The starting design is a 70-residue helical minibinder that lays its first two helices across the strands of its target, the YaeQ protein from Spongiibacter. Every structure and binding outcome described here is computed rather than measured.

Target sequence: MALTATVFKASLDISDLRRHHYQHYAFTIARHPSETDERMMLRLLAFALFAHQDLEFTRGISDTDEPDLWLKAPSGEIELWVELGNPSSKRLRRARSLASKIMVVSYGGRTAEQWWLENERELRGFKSLSLIEIAQTESQALAEMAQRNMRLQFTLDEDSIWVSDQNTSLEIQAQLRLGDWAI

Starting design: DDDDDDDDDLSPESLRIKYRSLFRALENILELAEKMSKKRFRRLVRKVRRVGGDNPEVKDFADELLRRVR

The two are predicted to dock like this:
């Protein structure tokens, strides 16, 4: 009750040359009191990667039963379940029972590497899971682009994710550890 | 799949939005020109040009960008 979410405005201009998705999205995004700018900005990156008119930010960090983003079919079925960070294998097994596809966007440097080493064997057994890792220097640089009113351009190709605003252009070369980018 | 994306279903307004978005994509690629190789720059411009088909604004802008970089 003493702390409330901070509301940011985001305008995303997305040029996704991998799947030929060219679209503008404008919305607000709440940074929760326990959420870092890094995590919030990775939620925006994940949105850009899988951008769709029905892709939604959930209650995320404030609700342990929800992913960070999801895409639901008109029937209500969860087609895509997006997790940020290094979720437990128990959490991912639950997501597998609820969603057709899972995407994990892992970050945190050594913590992410340790998490991967500890979970790799089990996660390779998931048929519906894809996993990318964002290098710590890249996620930290992305965090520094957080502003109250963000106008961001995402340009995506097979090699890189470019994120730009009026002052900065950042290249992110995500490491694909499992699955593929095709959803 | 390209046949599925070459649809007659697009309204005039949807086509206008599509071409505006493609033109913006070229502007974004241009802003990144100094941060990538000439080969990669040309590849990205050609990708957008292909999707734009015969739209003259997208085609002319893409062709100008390709001329500048060779």
């Amino acid at each position: 009750m003493a702390l409330t979410a901070t509301v940011f405005k985001a305008s995303l201009d997305i040029s996704d040359l991998r799947r030929h998705h060219y679209q503008h999205y404008a919305f607000t995004i709440a940074r929760h009191p326990s959420e870092t700018d890094e995590r919030m900005m990775l939620r925006l990156l994940a949105f850009a990667l899988f951008a769709h008119q029905d892709l939604e930010f959930t209650r995320g960090i404030s609700d342990t039963d929800e992913p960070d983003l999801w895409l639901k079919a008109p029937s209500g079925e969860i087609e895509l379940w997006v997790e940020l960070g290094n979720p437990s294998s128990k959490r991912l097994r639950r997501a597998r029972s609820l969603a057709s596809k899972i995407m994990v966007v892992s970050y945190g440097g050594r913590t992410a590497e340790q998490w991967w080493l500890e979970n790799e064997r089990e996660l390779r057994g998931f048929k519906s899971l894809s996993l990318i890792e964002i290098a710590q220097t890249e996620s930290q640089a992305l965090a520094e682009m957080a502003q109250r009113n963000m106008r961001l351009q995402f340009t995506l190709d097979e090699d890189s994710i470019w994120v730009s605003d009026q002052n900065t252009s950042l290249e992110i070369q995500a490491q694909l550890r499992l699955g593929d980018w095709a959803i | 799949d390209d046949d599925d994306d070459d649809d007659d279903d697009l309204s005039p307004e949807s086509l206008r939005i599509k071409y505006r978005s493609l033109f913006r994509a070229l502007e974004n690629i241009l802003e990144l020109a100094e941060k990538m190789s000439k080969k990669r720059f040309r590849r990205l411009v050609r990708k957008v040009r292909r999707v734009g088909g015969d739209n003259p604004e997208v085609k002319d802008f893409a062709d100008e960008l390709l001329r500048r970089v060779r």

On binder helix 1, S21, L22 and A25 gather around target Y22, R24 and N28 engage target D13, and L32 and K35 rest against target W162. On helix 2, R40, R43 and K47 face the target's acidic D157, E158, D159 and E171, while L44 and V51 meet target L17 and H20, respectively. Each design is made from and compared with the baseline, the best design so far.

## Design 1: L32S

L32S, in helix 1, is predicted to weaken binding. The leucine lies against target T155 and W162; serine keeps W162 and hydrogen-bonds to target S169, but loses T155. The binder shifts, breaking the hydrogen bond from its N28 to target D13. The new polar contact apparently cannot replace the lost nonpolar bulk.

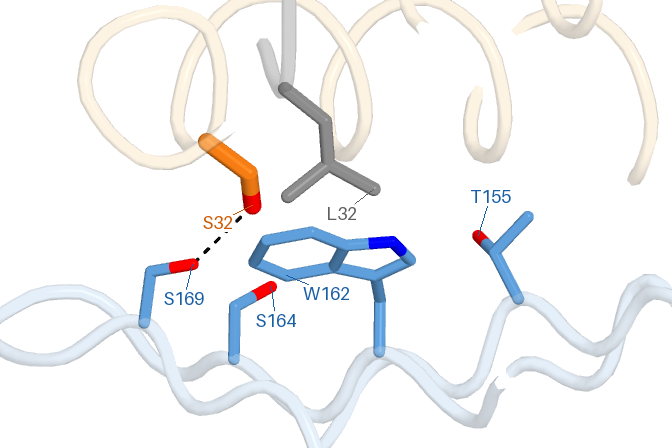
L32S, with the old side chain in gray, the new one in orange, and target T155, W162, S164 and S169 in blue. Each close-up shows one of several predicted models, with close polar atoms joined by dashes; some don't hold up in repeat predictions, and the text doesn't count them.

## Design 2: R24F

R24F scores below the baseline. This helix 1 arginine forms a salt bridge with target D13, whereas phenylalanine leaves D13 for target Q153. The binder moves, and its N28 loses hold of both residues. A rigid aromatic ring may fit poorly on this polar patch.

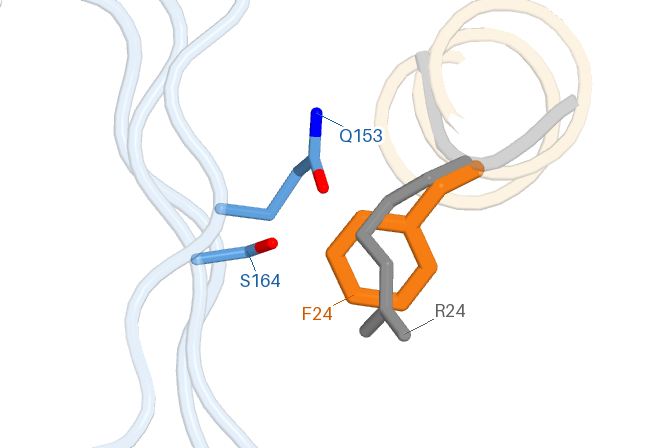
R24F beside target Q153 and S164, with the old binder superimposed on the new pose.

## Design 3: V51A

The helix 2 substitution V51A is expected to hurt. Valine touches target H20, but alanine meets target Y22 instead, in a shifted pose that separates binder A25 from Y22 and binder L32 from target T155. The larger valine probably helps hold the helices in register.

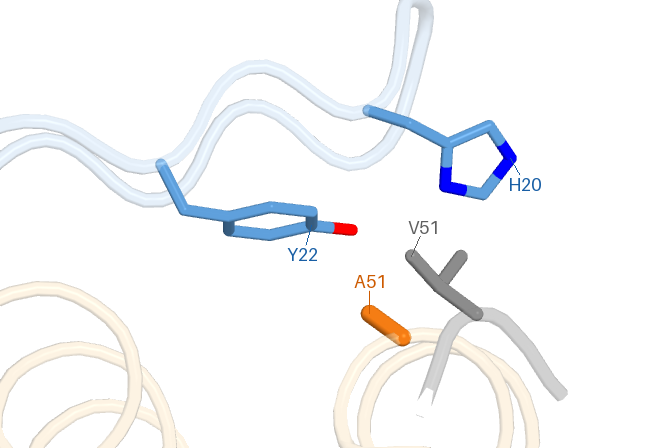
V51A with target H20 and Y22.

## Design 4: L32Q

L32Q is predicted to destabilize the complex. Glutamine stays against target W162 and hydrogen-bonds to the backbone of target S169, but gives up T155. As the pose changes, binder S21 and A25 come away from target Y22. Glutamine is not small, so its polarity is the likelier problem.

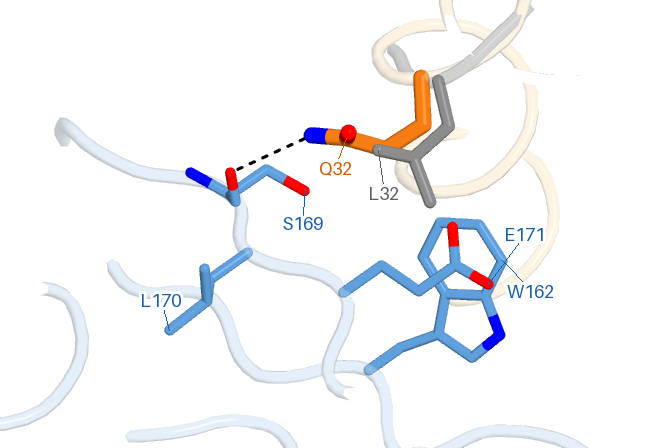
L32Q with target W162, S169, L170 and E171, the old binder overlaid on the new pose.

## Design 5: L32A

By the score, L32A is inferior to the baseline. Alanine retains target W162 but not T155, and the binder again slides. Together with serine and glutamine, this suggests that position 32 needs both size and nonpolar character beside the tryptophan ring.

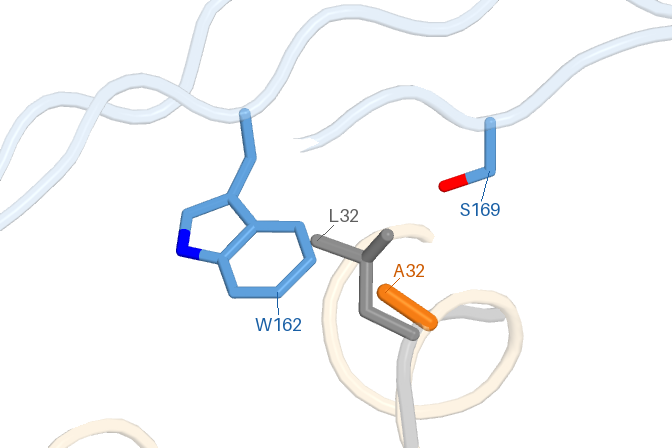
L32A near target W162 and S169, with the old binder placed on the new pose.

## Design 6: S21H

S21H is predicted to strengthen binding greatly. In helix 1, serine reaches only target Y22, while histidine spans Y22, Q23 and H24. Its flat, polar ring plausibly fills space along this strand that serine leaves empty. This design becomes the baseline.

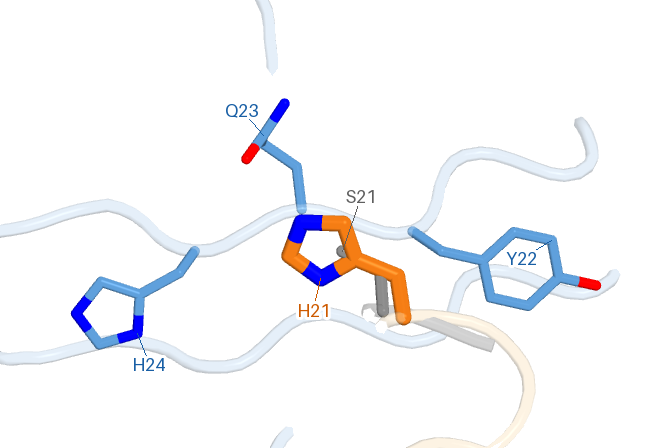
S21H with target Y22, Q23 and H24.

## Design 7: D5V/N28Q/R40K/L44V

The combination D5V/N28Q/R40K/L44V scores above the baseline. In the binder's N-terminal loop, V5 rests on target H20, where aspartate has no lasting contact. In helix 1, the longer Q28 trades the hydrogen bond to target D13 for a network with Q153, T155, S164 and the backbones of Q153 and W162, which suits an amide that can both donate and accept.

In helix 2, K40 keeps the links to target S160 and E171 but not D157, and V44 contacts target W162 in place of L17 and D157. The pose shifts, and binder H21 gains hydrogen bonds to target S15 and Q23. No substitution can be credited alone, and all four are carried forward.

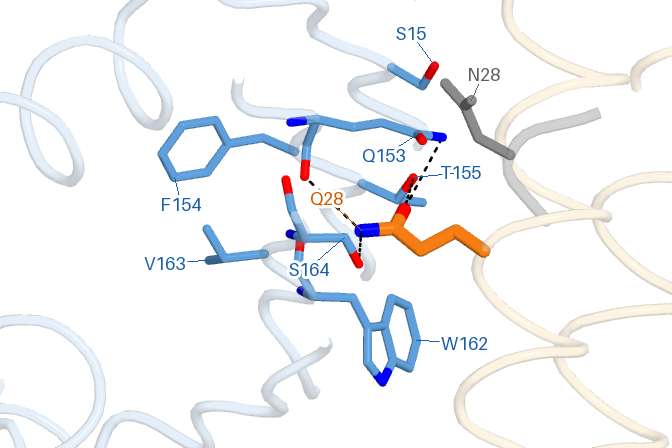
N28Q among target S15, Q153, F154, T155, W162, V163 and S164.

## Design 8: D9G

D9G leaves predicted binding essentially unchanged. Neither aspartate nor glycine at this loop position makes lasting contact with the target, and the baseline stands.

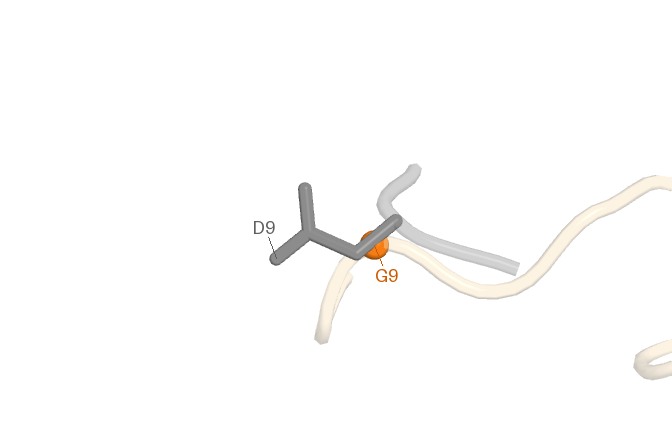
D9G, with no target residue near enough to draw.

## Design 9: R43Q

R43Q scores about level with the baseline and is not kept. Glutamine loses this helix 2 arginine's salt bridges to target D157 and D159. Binder K40 turns from target S160 and E171 to D157, which binder K47 releases. The exchange of partners may offset the loss.

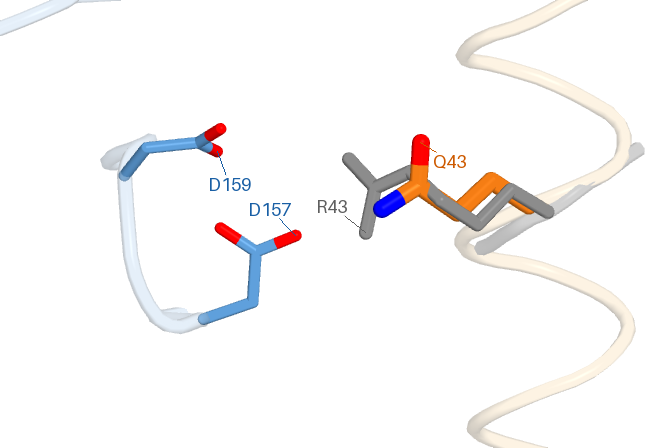
R43Q with target D157 and D159.

## Design 10: R43E

The charge reversal R43E is expected neither to help nor to hurt. The same salt bridges disappear, and binder K40 again switches to target D157. Since even an acidic residue is tolerated near this acidic patch, the bridges from position 43 seem dispensable. The baseline keeps R43.

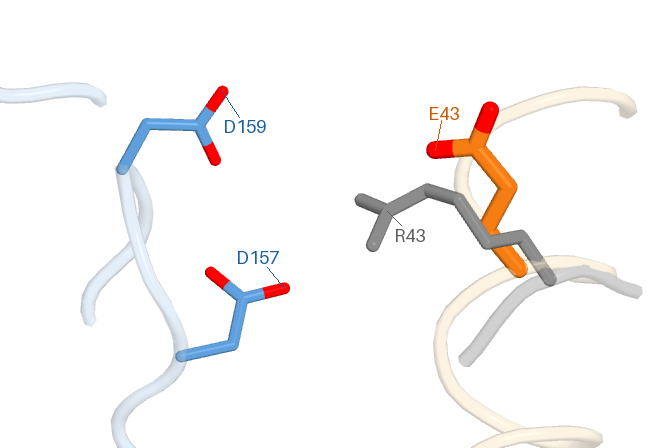
R43E with target D157 and D159.

## Design 11: R49K

With R49K, the predicted stability of the complex is about the same. The substitution preserves the charge at a helix 2 position where neither residue steadily engages the target, and it is not adopted.

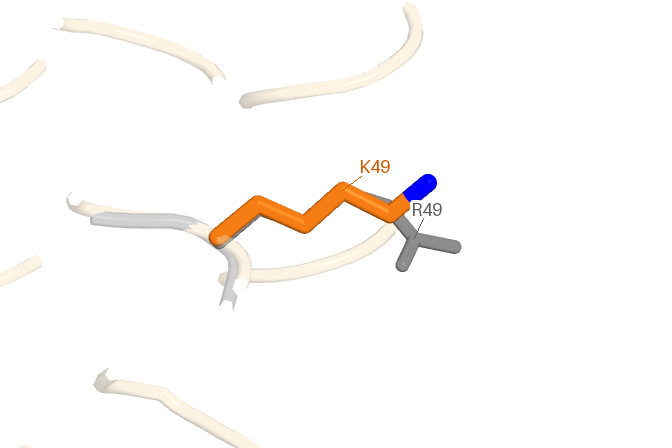
R49K, with no target residue within drawing range.

## Design 12: K35F

K35F is comparable to the baseline by the score. The helix 1 lysine hydrogen-bonds to the backbone of target S169, whereas phenylalanine only grazes target E171. Binder R43 gains a salt bridge to target E158, so the lost bond may be either minor or compensated. K35 stays.

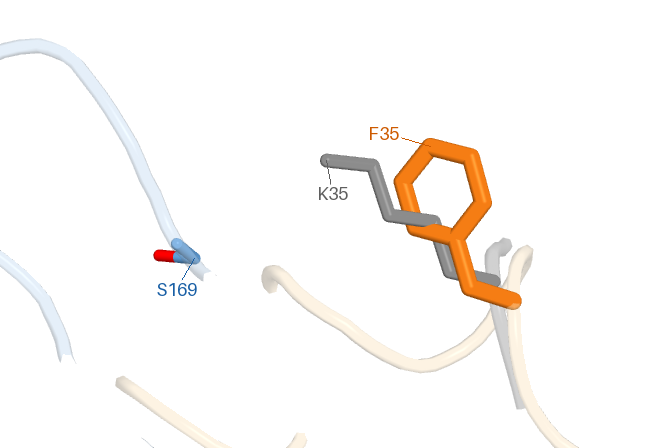
K35F beside target S169.

## Design 13: K40L

K40L is predicted to destabilize the complex severely. Lysine hydrogen-bonds to target S160 and pairs with target E171, and a leucine side chain can do neither. The variant cannot be placed reliably on the target, so its contacts are unknown. A long, basic side chain appears important here, and K40 is retained.

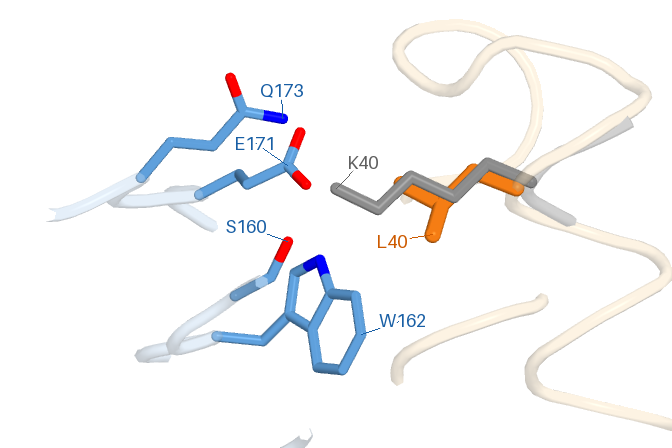
K40L with target S160, W162, E171 and Q173, the variant superimposed on the earlier design's pose.

## Design 14: R24M

R24M is predicted to stabilize the complex. Methionine gives up the salt bridge to target D13, but lies against both D13 and Q153 and preserves the backbone hydrogen bond to Q153. Binder H21 now hydrogen-bonds to D13, while binder R43 and K47 add contacts with target E158 and D157, respectively. A flexible chain may fit where phenylalanine's ring does not, although the two substitutions start from different baselines. M24 is carried forward.

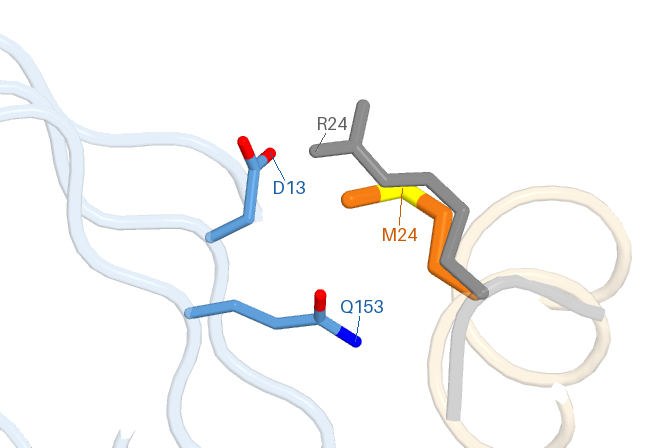
R24M with target D13 and Q153.

## Design 15: D63R

D63R makes no appreciable difference to the score. Neither residue at this helix 3 position holds a contact with the target, which probably explains why reversing the charge matters so little. The baseline is unchanged.

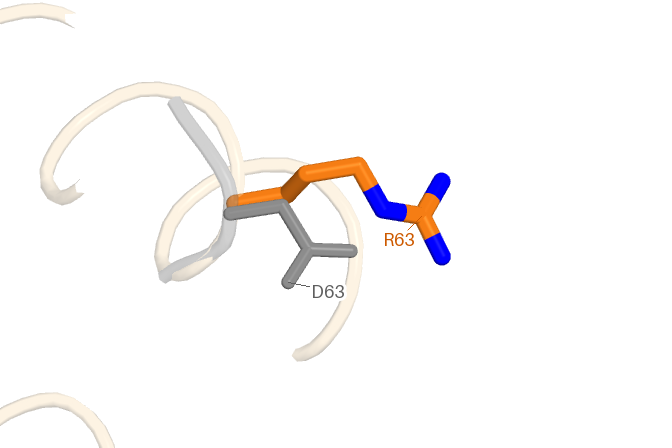
D63R, with no target residue close enough to show.

## Design 16: F23L

F23L is expected to have little effect on binding. Although position 23 lies in helix 1, neither side chain consistently touches the target. Binder K47 loses its packing against target D157 at no evident cost, and F23 remains.

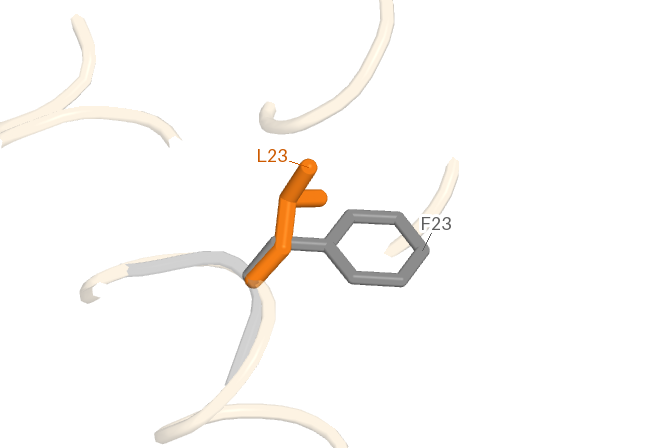
F23L, with no target residue near enough to appear.

## The best design and what the target favors

Design 14 is the best overall and scores far above the starting design. It carries D5V/S21H/R24M/N28Q/R40K/L44V, and its interface is predicted with confidence.

Final sequence: DDDDVDDDDLSPESLRIKYRHLFMALEQILELAEKMSKKKFRRVVRKVRRVGGDNPEVKDFADELLRRVR

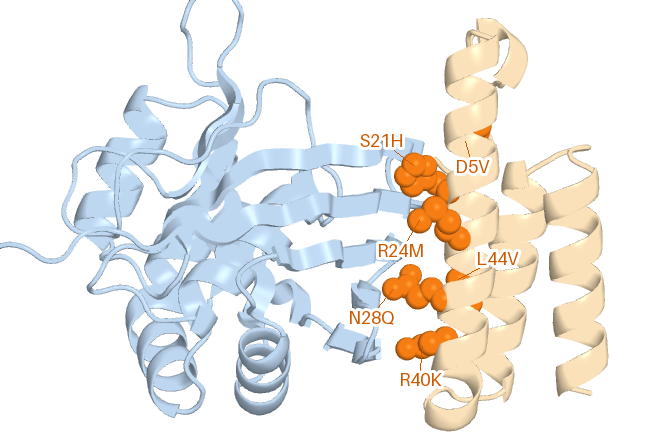
The whole final complex, with the target in pale blue, the binder in pale orange, and side chains that differ from the start as orange spheres.

Along binder helix 1, the predictions favor histidine at 21, covering target Y22 and Q23 and hydrogen-bonding to D13; flexible methionine at 24, against target D13 and Q153; and a bulky nonpolar residue such as leucine at 32, on target W162. Glutamine at 28 supplies hydrogen bonds around target Q153, T155 and S164, although its benefit, like that of binder V5 and V44, is seen only in combination.

On helix 2, they favor a basic residue at 40, facing target S160 and E171, and valine over alanine at 51, beside target H20. Binder positions 9, 23, 35, 43, 49 and 63 tolerate the substitutions tried, even where a modelled salt bridge or hydrogen bond is lost. The changes the predictions disfavor are a small or polar residue at 32, phenylalanine at 24, a smaller side chain at 51 and, above all, leucine in place of the charge at 40.